Interviewer: What surface of the target does the binder cover?

Designer: A largely hydrophobic patch of helices, with an adjoining loop, on a MarR family winged helix-turn-helix transcriptional regulator from Phyllobacteriaceae. All structures and effects here are computed predictions, not measurements.

Interviewer: The target's sequence is MENQLGQLSKAIAFLAEFRKLDSEMQMQTALIFLLIAKDEGCSVRDLEQLTGLTSASCSRNVAALSDVGRKGNPGHNLVAVKVDADDRRQRNLFLTTKGRAVLASALEGFRNAD

The starting 64-residue minibinder is SRRDPDRYTLRELLELAEEYARLARSRSSSEGEDSEEAREARAAAEALLLMVRVVEELDREERQ

Folding the sequences together gives this model.
């Protein structure tokens, strides 16, 4: 179907921005970024509920997206972790300035693909 | 099994999706759709289409 091929072209154009950052990025890492973008202020616990991933897995993906990184790999600095104003033990997730720029570039690629 | 589309790297996902597009163009009939490679390529394409749907929701929110 030509419509499905057109949608795949849009997906390829969108993901090109993420592939520039890390050609080995897992889909779950990109998905977690998108979920944070969709609901800034969410917590790791929210991500666990949305994805069904373990706490450890969500934390590793958030670390990869943040400025912390993972063992042997620097972080992408797309996500910032902030202490909740009402509960100092809770960490809430937001896009960084770089994260917003990456999202905007990816959306522009998505919109312009045909 | 281990080939859950959510666990592919983006490179792997894009390679499989490109293969699906190639197969769809060269096989307008139903033949060859049952191969393991065709199934993996279809699963990768379906995962990408799901991500497109999420992106469309984000795009709509930003336009408001």

How do we follow the changes?

Designer: Each step is compared with the incumbent, the best design so far. Substituted residues are the binder's; the residues they touch are the target's.

Interviewer: We begin with Asp6Gly + Leu10Ile + Asp59Glu. Asp6 hydrogen-bonds to Gln28 backbone to backbone; Leu10, in the first helix, touches Leu15, Met25, Met27 and Ala30; Asp59, in the second, salt-bridges Arg111.

Designer: Predicted affinity rises, so all three stay. Gly6 adds backbone bonding to Met27, Ile10 shifts toward Phe18 and Arg19, and Glu59 keeps the bridge while reaching Leu107. Flexible glycine may help the backbones pair, though no substitution is isolated.

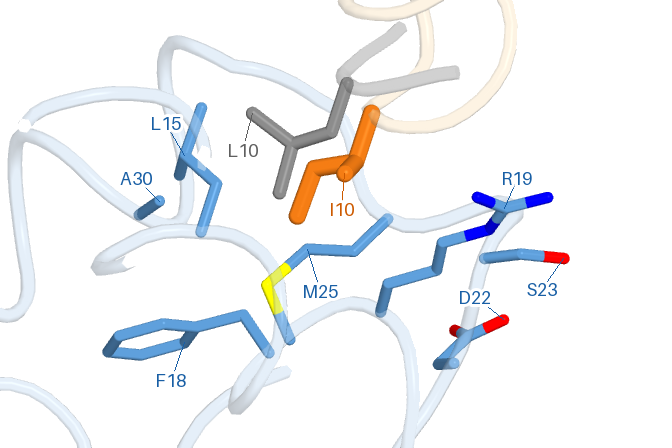
Leu10Ile near the target's Leu15, Phe18, Arg19 and Met25, with the old side chain gray, the new one orange and target residues blue. Each close-up shows one of several predicted models, with close polar atoms joined by dashes; a bond that most other predictions lack is treated as absent in the text.

Interviewer: What about Arg7Glu + Leu48Ala + Leu58Ile? Arg7 bonds to Gln26 through backbone, Leu48 meets Leu8 and Ala11, and Leu58 touches Ala37, Lys38, Leu103 and Leu107.

Designer: This is predicted to bind better and becomes the incumbent. Glu7 keeps the bond, Ala48 only grazes the target, and Ile58 rests on Leu34 and Lys38. Removing Arg7's repulsion with the binder's own Arg60 may help.

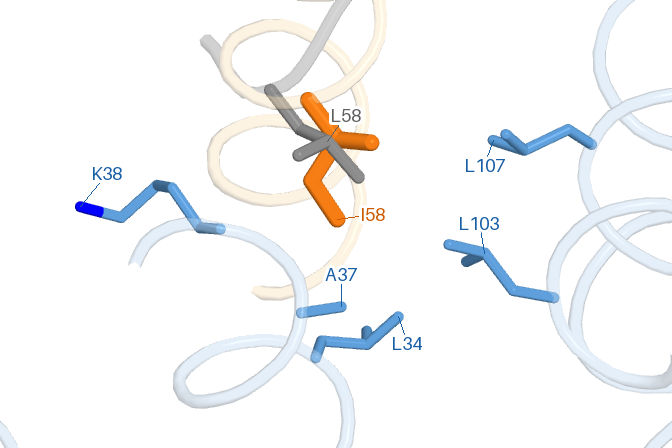
Leu58Ile beside the target's Leu34, Ala37, Lys38, Leu103 and Leu107.

Interviewer: And Leu14Lys + Ala21Leu + Met51Leu? Leu14 lies against Ile12, Leu15 and Arg19; Ala21 brushes Leu5 and Leu8; Met51 contacts Leu15, Met27, Ala30 and Leu34.

Designer: Predicted affinity falls sharply, and the binder cannot be placed reliably. Lysine probably suits that greasy, arginine-flanked spot badly, and branched leucine may fit less well than pliable methionine.

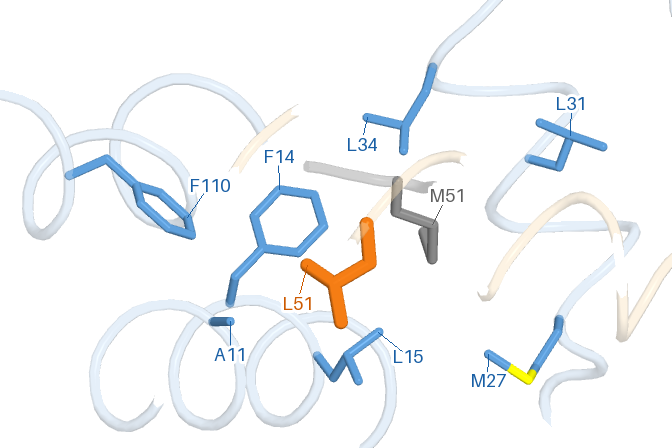
Met51Leu among the target's Phe14, Leu15, Met27, Leu31 and Leu34.

Interviewer: Take Gly6Lys + Ile10Phe + Met51Tyr. Gly6 pairs with Gln28, Ile10 sits against Phe18, Arg19 and Met25, and Met51 occupies that same hydrophobic patch.

Designer: It is predicted to bind far worse, with no dependable docking arrangement. The aromatic rings may be too bulky.

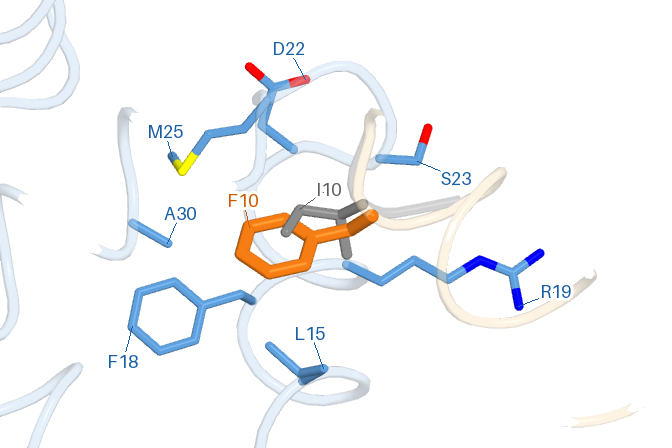
Ile10Phe near the target's Leu15, Phe18, Arg19 and Met25.

Interviewer: How does Arg11Lys + Leu13Gln + Ala48Val fare? Arg11 pairs with Ser23's backbone and salt-bridges Glu24, Leu13 touches Leu15 and Met27, and Ala48 skims Leu8, Ala11 and Leu15.

Designer: Predicted affinity falls steeply. Gln13 retains Met27 and Val48 meets Leu8, but Lys11 leaves both partners and approaches Arg19, where like charges probably repel.

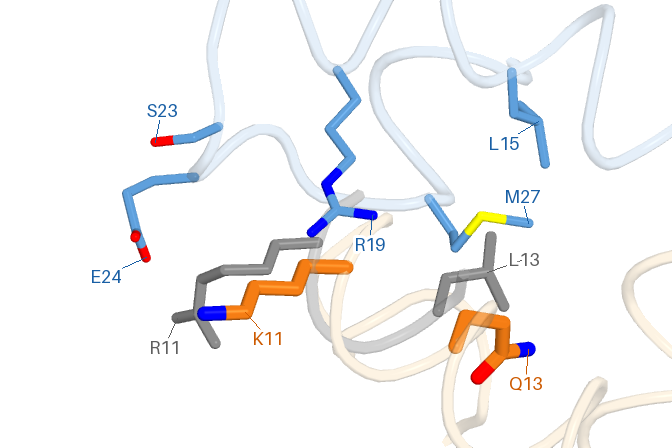
Arg11Lys + Leu13Gln with the target's Leu15, Arg19, Ser23, Glu24 and Met27.

Interviewer: Consider Leu13Ala + Val52Leu. Leu13 still touches Leu15 and Met27, while Val52 contacts Ala11 and Phe110.

Designer: The pair is predicted to bind better and is carried forward. Ala13 keeps Met27, and Leu52 extends to Gln7 and Lys10, plausibly filling the space between target helices more fully.

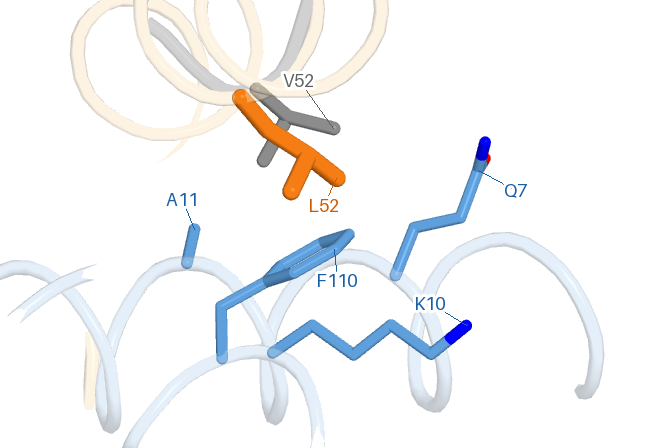
Val52Leu beside the target's Gln7, Lys10, Ala11 and Phe110.

Interviewer: What happens with Ala17Glu + Glu56Asn + Glu61Val? Ala17 rests on Ile12, Glu56 on Phe110, and Glu61 just reaches Lys38.

Designer: Predicted affinity falls. Glu17 puts a charge against hydrophobic Ile12, shorter Asn56 only brushes Gln7 and Phe110, and Val61 has no lasting contact. The first two seem likelier causes.

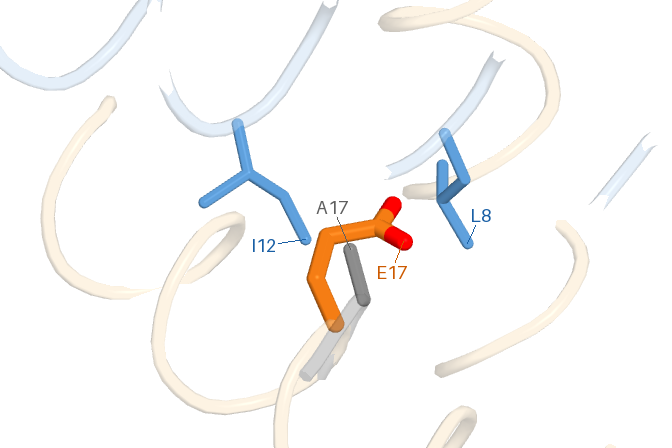
Ala17Glu near the target's Leu8 and Ile12.

Interviewer: Now Pro5Phe + Ala48Leu + Glu59Leu. Pro5 grazes Met27, Ala48 touches the target only lightly, and Glu59 meets Leu107 and Phe110 while salt-bridging Arg111.

Designer: The design is predicted to bind worse, although Phe5 settles on Met27 and Leu48 on Leu8 and Leu15. Leu59 keeps its hydrophobic neighbours but loses Arg111, which may outweigh the added packing.

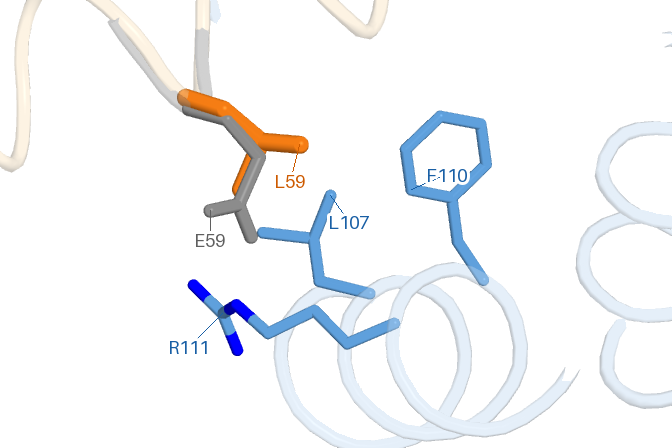
Glu59Leu with the target's Leu107, Phe110 and Arg111.

Interviewer: And Gly6Pro + Ala21Pro + Ala45Ile? Gly6 pairs with Met27 and Gln28, Ala21 skims Leu5 and Leu8, and Ala45 lies on Leu8.

Designer: There is a large fall in predicted affinity. Neither proline holds the target, and Ile45 hardly reaches Leu8. Proline lacks a backbone hydrogen to donate, so it probably disrupts both the loop pairing and the first helix.

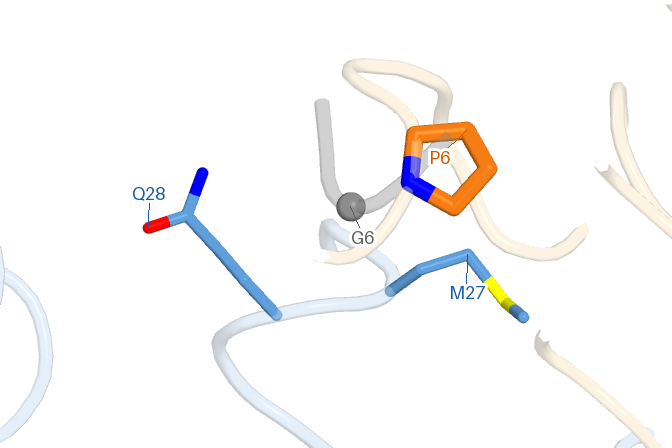
Gly6Pro beside the target's Met27 and Gln28.

Interviewer: What of Arg11His + Ala45Tyr + Glu61Gln? Arg11 holds Ser23 and Glu24, Ala45 touches Leu8, and Glu61 brushes Lys38.

Designer: Predicted affinity is about unchanged, so the incumbent stays. His11 trades its partners for a hydrogen bond to Arg19, Tyr45 adds Gln4, and Gln61 still brushes Lys38. Gains may offset losses, so the Glu24 bridge looks replaceable.

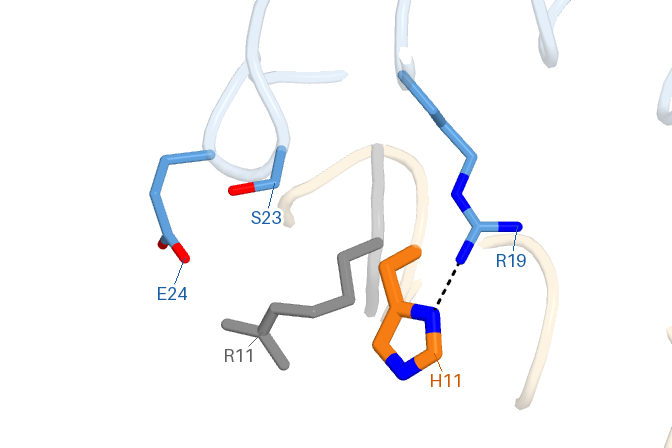
Arg11His near the target's Arg19, Ser23 and Glu24.

Interviewer: Then Glu7Ser + Leu14Gln + Leu52His? Glu7 bonds to Gln26, Leu14 touches Ile12, Leu15 and Arg19, and Leu52 contacts Gln7, Lys10, Ala11 and Phe110.

Designer: This one is predicted to bind worse. Ser7 keeps its bond, Gln14 hydrogen-bonds to Arg19 but loses Leu15, and His52 loses Ala11. Both leucine sites seem to prefer nonpolar side chains.

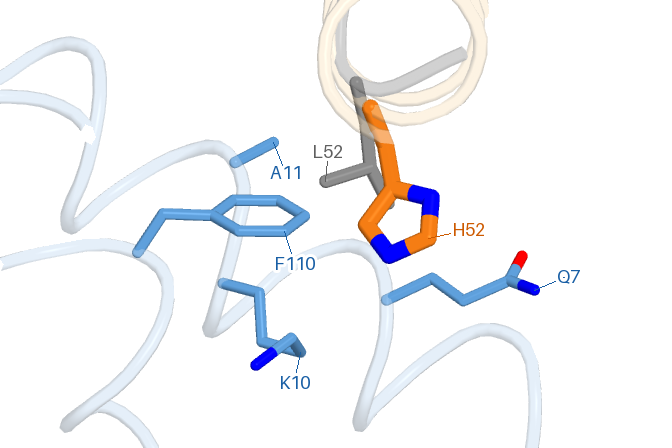
Leu52His among the target's Gln7, Lys10, Ala11 and Phe110.

Interviewer: Suppose Glu56Tyr + Ile58Val + Glu59Tyr. Glu56 touches Phe110, Ile58 touches Lys38, and Glu59 bridges to Arg111.

Designer: Predicted affinity falls a long way. Tyr56 hydrogen-bonds to Gln7, Val58 adds Leu103, and Tyr59 stays against Arg111 without the salt bridge. Losing negative charge there may matter, but the contacts hardly explain so large a drop.

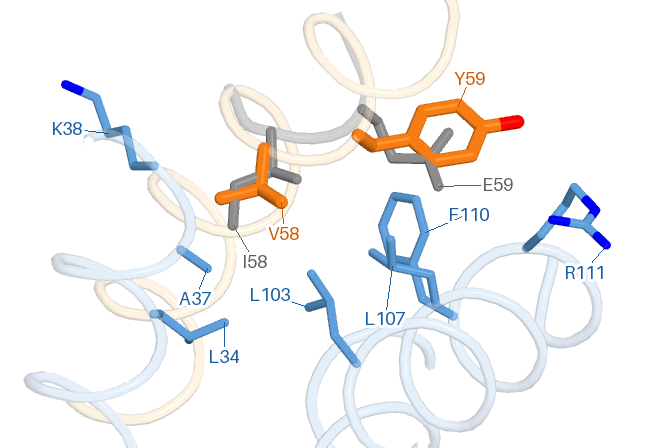
Ile58Val + Glu59Tyr with the target's Lys38, Leu103, Leu107, Phe110 and Arg111.

Interviewer: How about Arg2Met + Ala21Glu + Ala24Leu? Arg2 has no stable partner, Ala21 grazes Leu5 and Leu8, and Ala24 touches Leu5.

Designer: Predicted affinity rises, giving a new incumbent. Met2 stays free, Glu21 lies along Leu8 and Ile12 while hydrogen-bonding to Ser9, and Leu24 covers Gln4 and Leu5. The longer side chains probably extend the grip on the target's first helix.

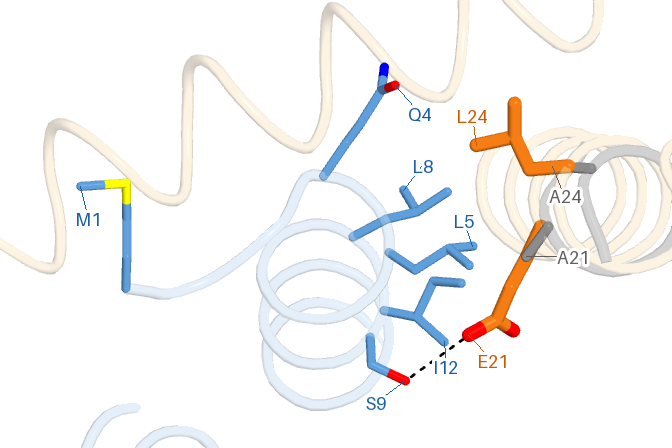
Ala21Glu + Ala24Leu near the target's Gln4, Leu5, Leu8, Ser9 and Ile12.

Interviewer: And Pro5Ala + Ala45Asn + Ala47Val? Pro5 and Ala47 skim Met27, and Ala45 rests on Leu8.

Designer: That is predicted to bind much worse. Ala5 still skims Met27, Val47 presses on it, and Asn45 loosens from Leu8. Asparagine and valine favor helices less than alanine does, which may unsettle the second helix.

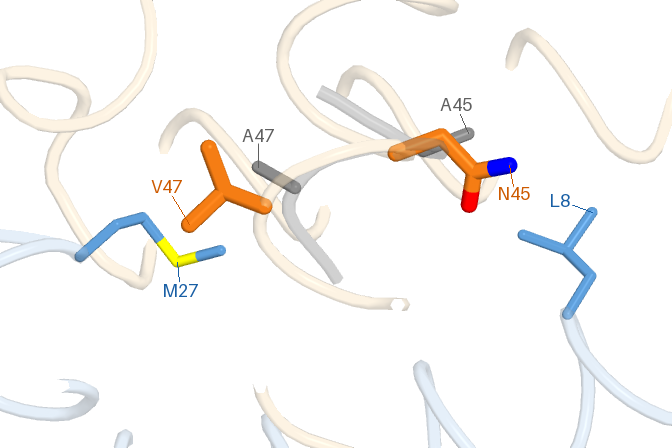
Ala45Asn + Ala47Val with the target's Leu8 and Met27.

Interviewer: What does Leu23Met + Ser28Ala do? Neither original residue keeps contact with the target.

Designer: Predicted affinity holds roughly level, and the incumbent remains. The replacements also miss the target, presumably explaining the indifference.

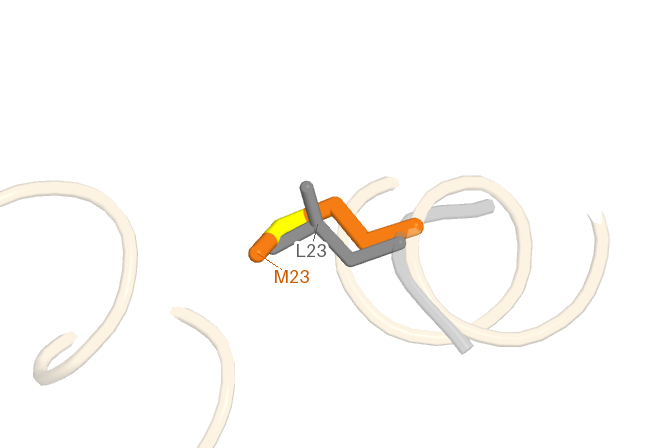
Leu23Met, with no target residue close enough to draw.

Interviewer: What about Arg11Met + Ala47Pro? Arg11 engages Ser23 and Glu24, and Ala47 lightly touches Met27.

Designer: Predicted affinity falls heavily. Met11 keeps Ser23 but loses the salt bridge, while Pro47 contacts Met27. Since the His11 design tolerates losing that bridge, proline distorting the helix is the stronger suspect.

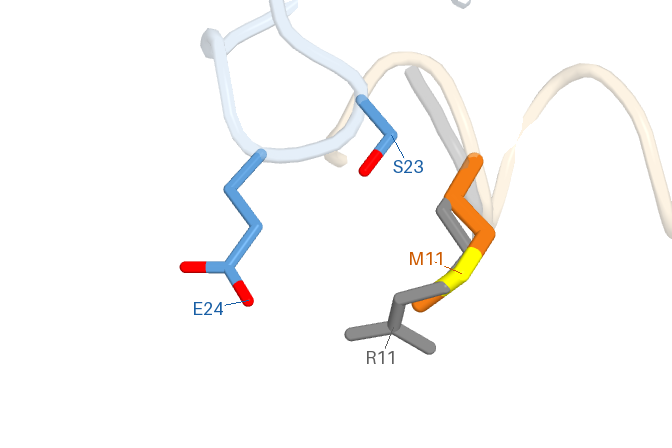
Arg11Met beside the target's Ser23 and Glu24.

Interviewer: Which design is best overall?

Designer: The one from the Arg2Met + Ala21Glu + Ala24Leu step, which includes the earlier accepted substitutions. It is predicted to bind far better than the start, with a confidently modelled interface.

Its sequence is SMRDPGEYTIREALELAEEYERLLRSRSSSEGEDSEEAREARAAAEAALLMLRVVEEIEREERQ

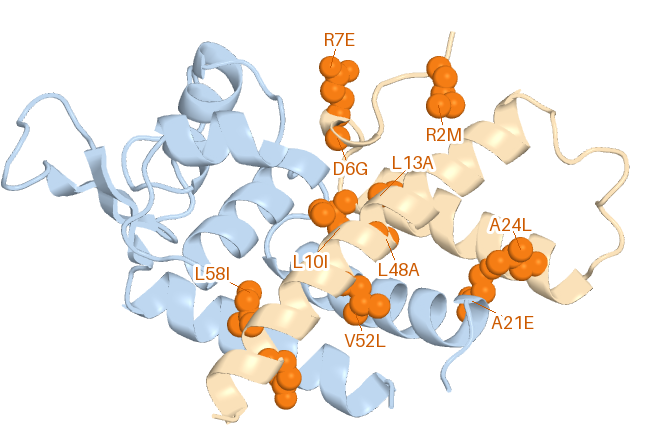
The whole final complex, with the target pale blue, the binder pale orange and side chains that differ from the start as orange spheres.

Interviewer: What does this target want from a binder?

Designer: The predictions favor backbone pairing between binder positions 6 to 11 and the target's Ser23 to Gln28, with glycine at 6. They favor nonpolar, nonaromatic side chains at the centre: the binder's Ile10 and Leu14 near the target's Phe18 and Leu15, Met51 against Met27 and Leu34, and Leu52 against Ala11 and Phe110. Alanine suits 13, 17, 47 and 48.

At the edges, the binder's Glu21 and Leu24 cover the target's first helix, and Glu57 and Ile58 meet Lys38. Glutamate is favored at 59, although its bridge to Arg111 is absent from the final model.

Designs are predicted to bind worse with prolines in the helices or at 6, aromatics at 10 and 51, lysine near the target's Arg19, or polar replacements for the central leucines. Because substitutions come in groups, each preference is an inference.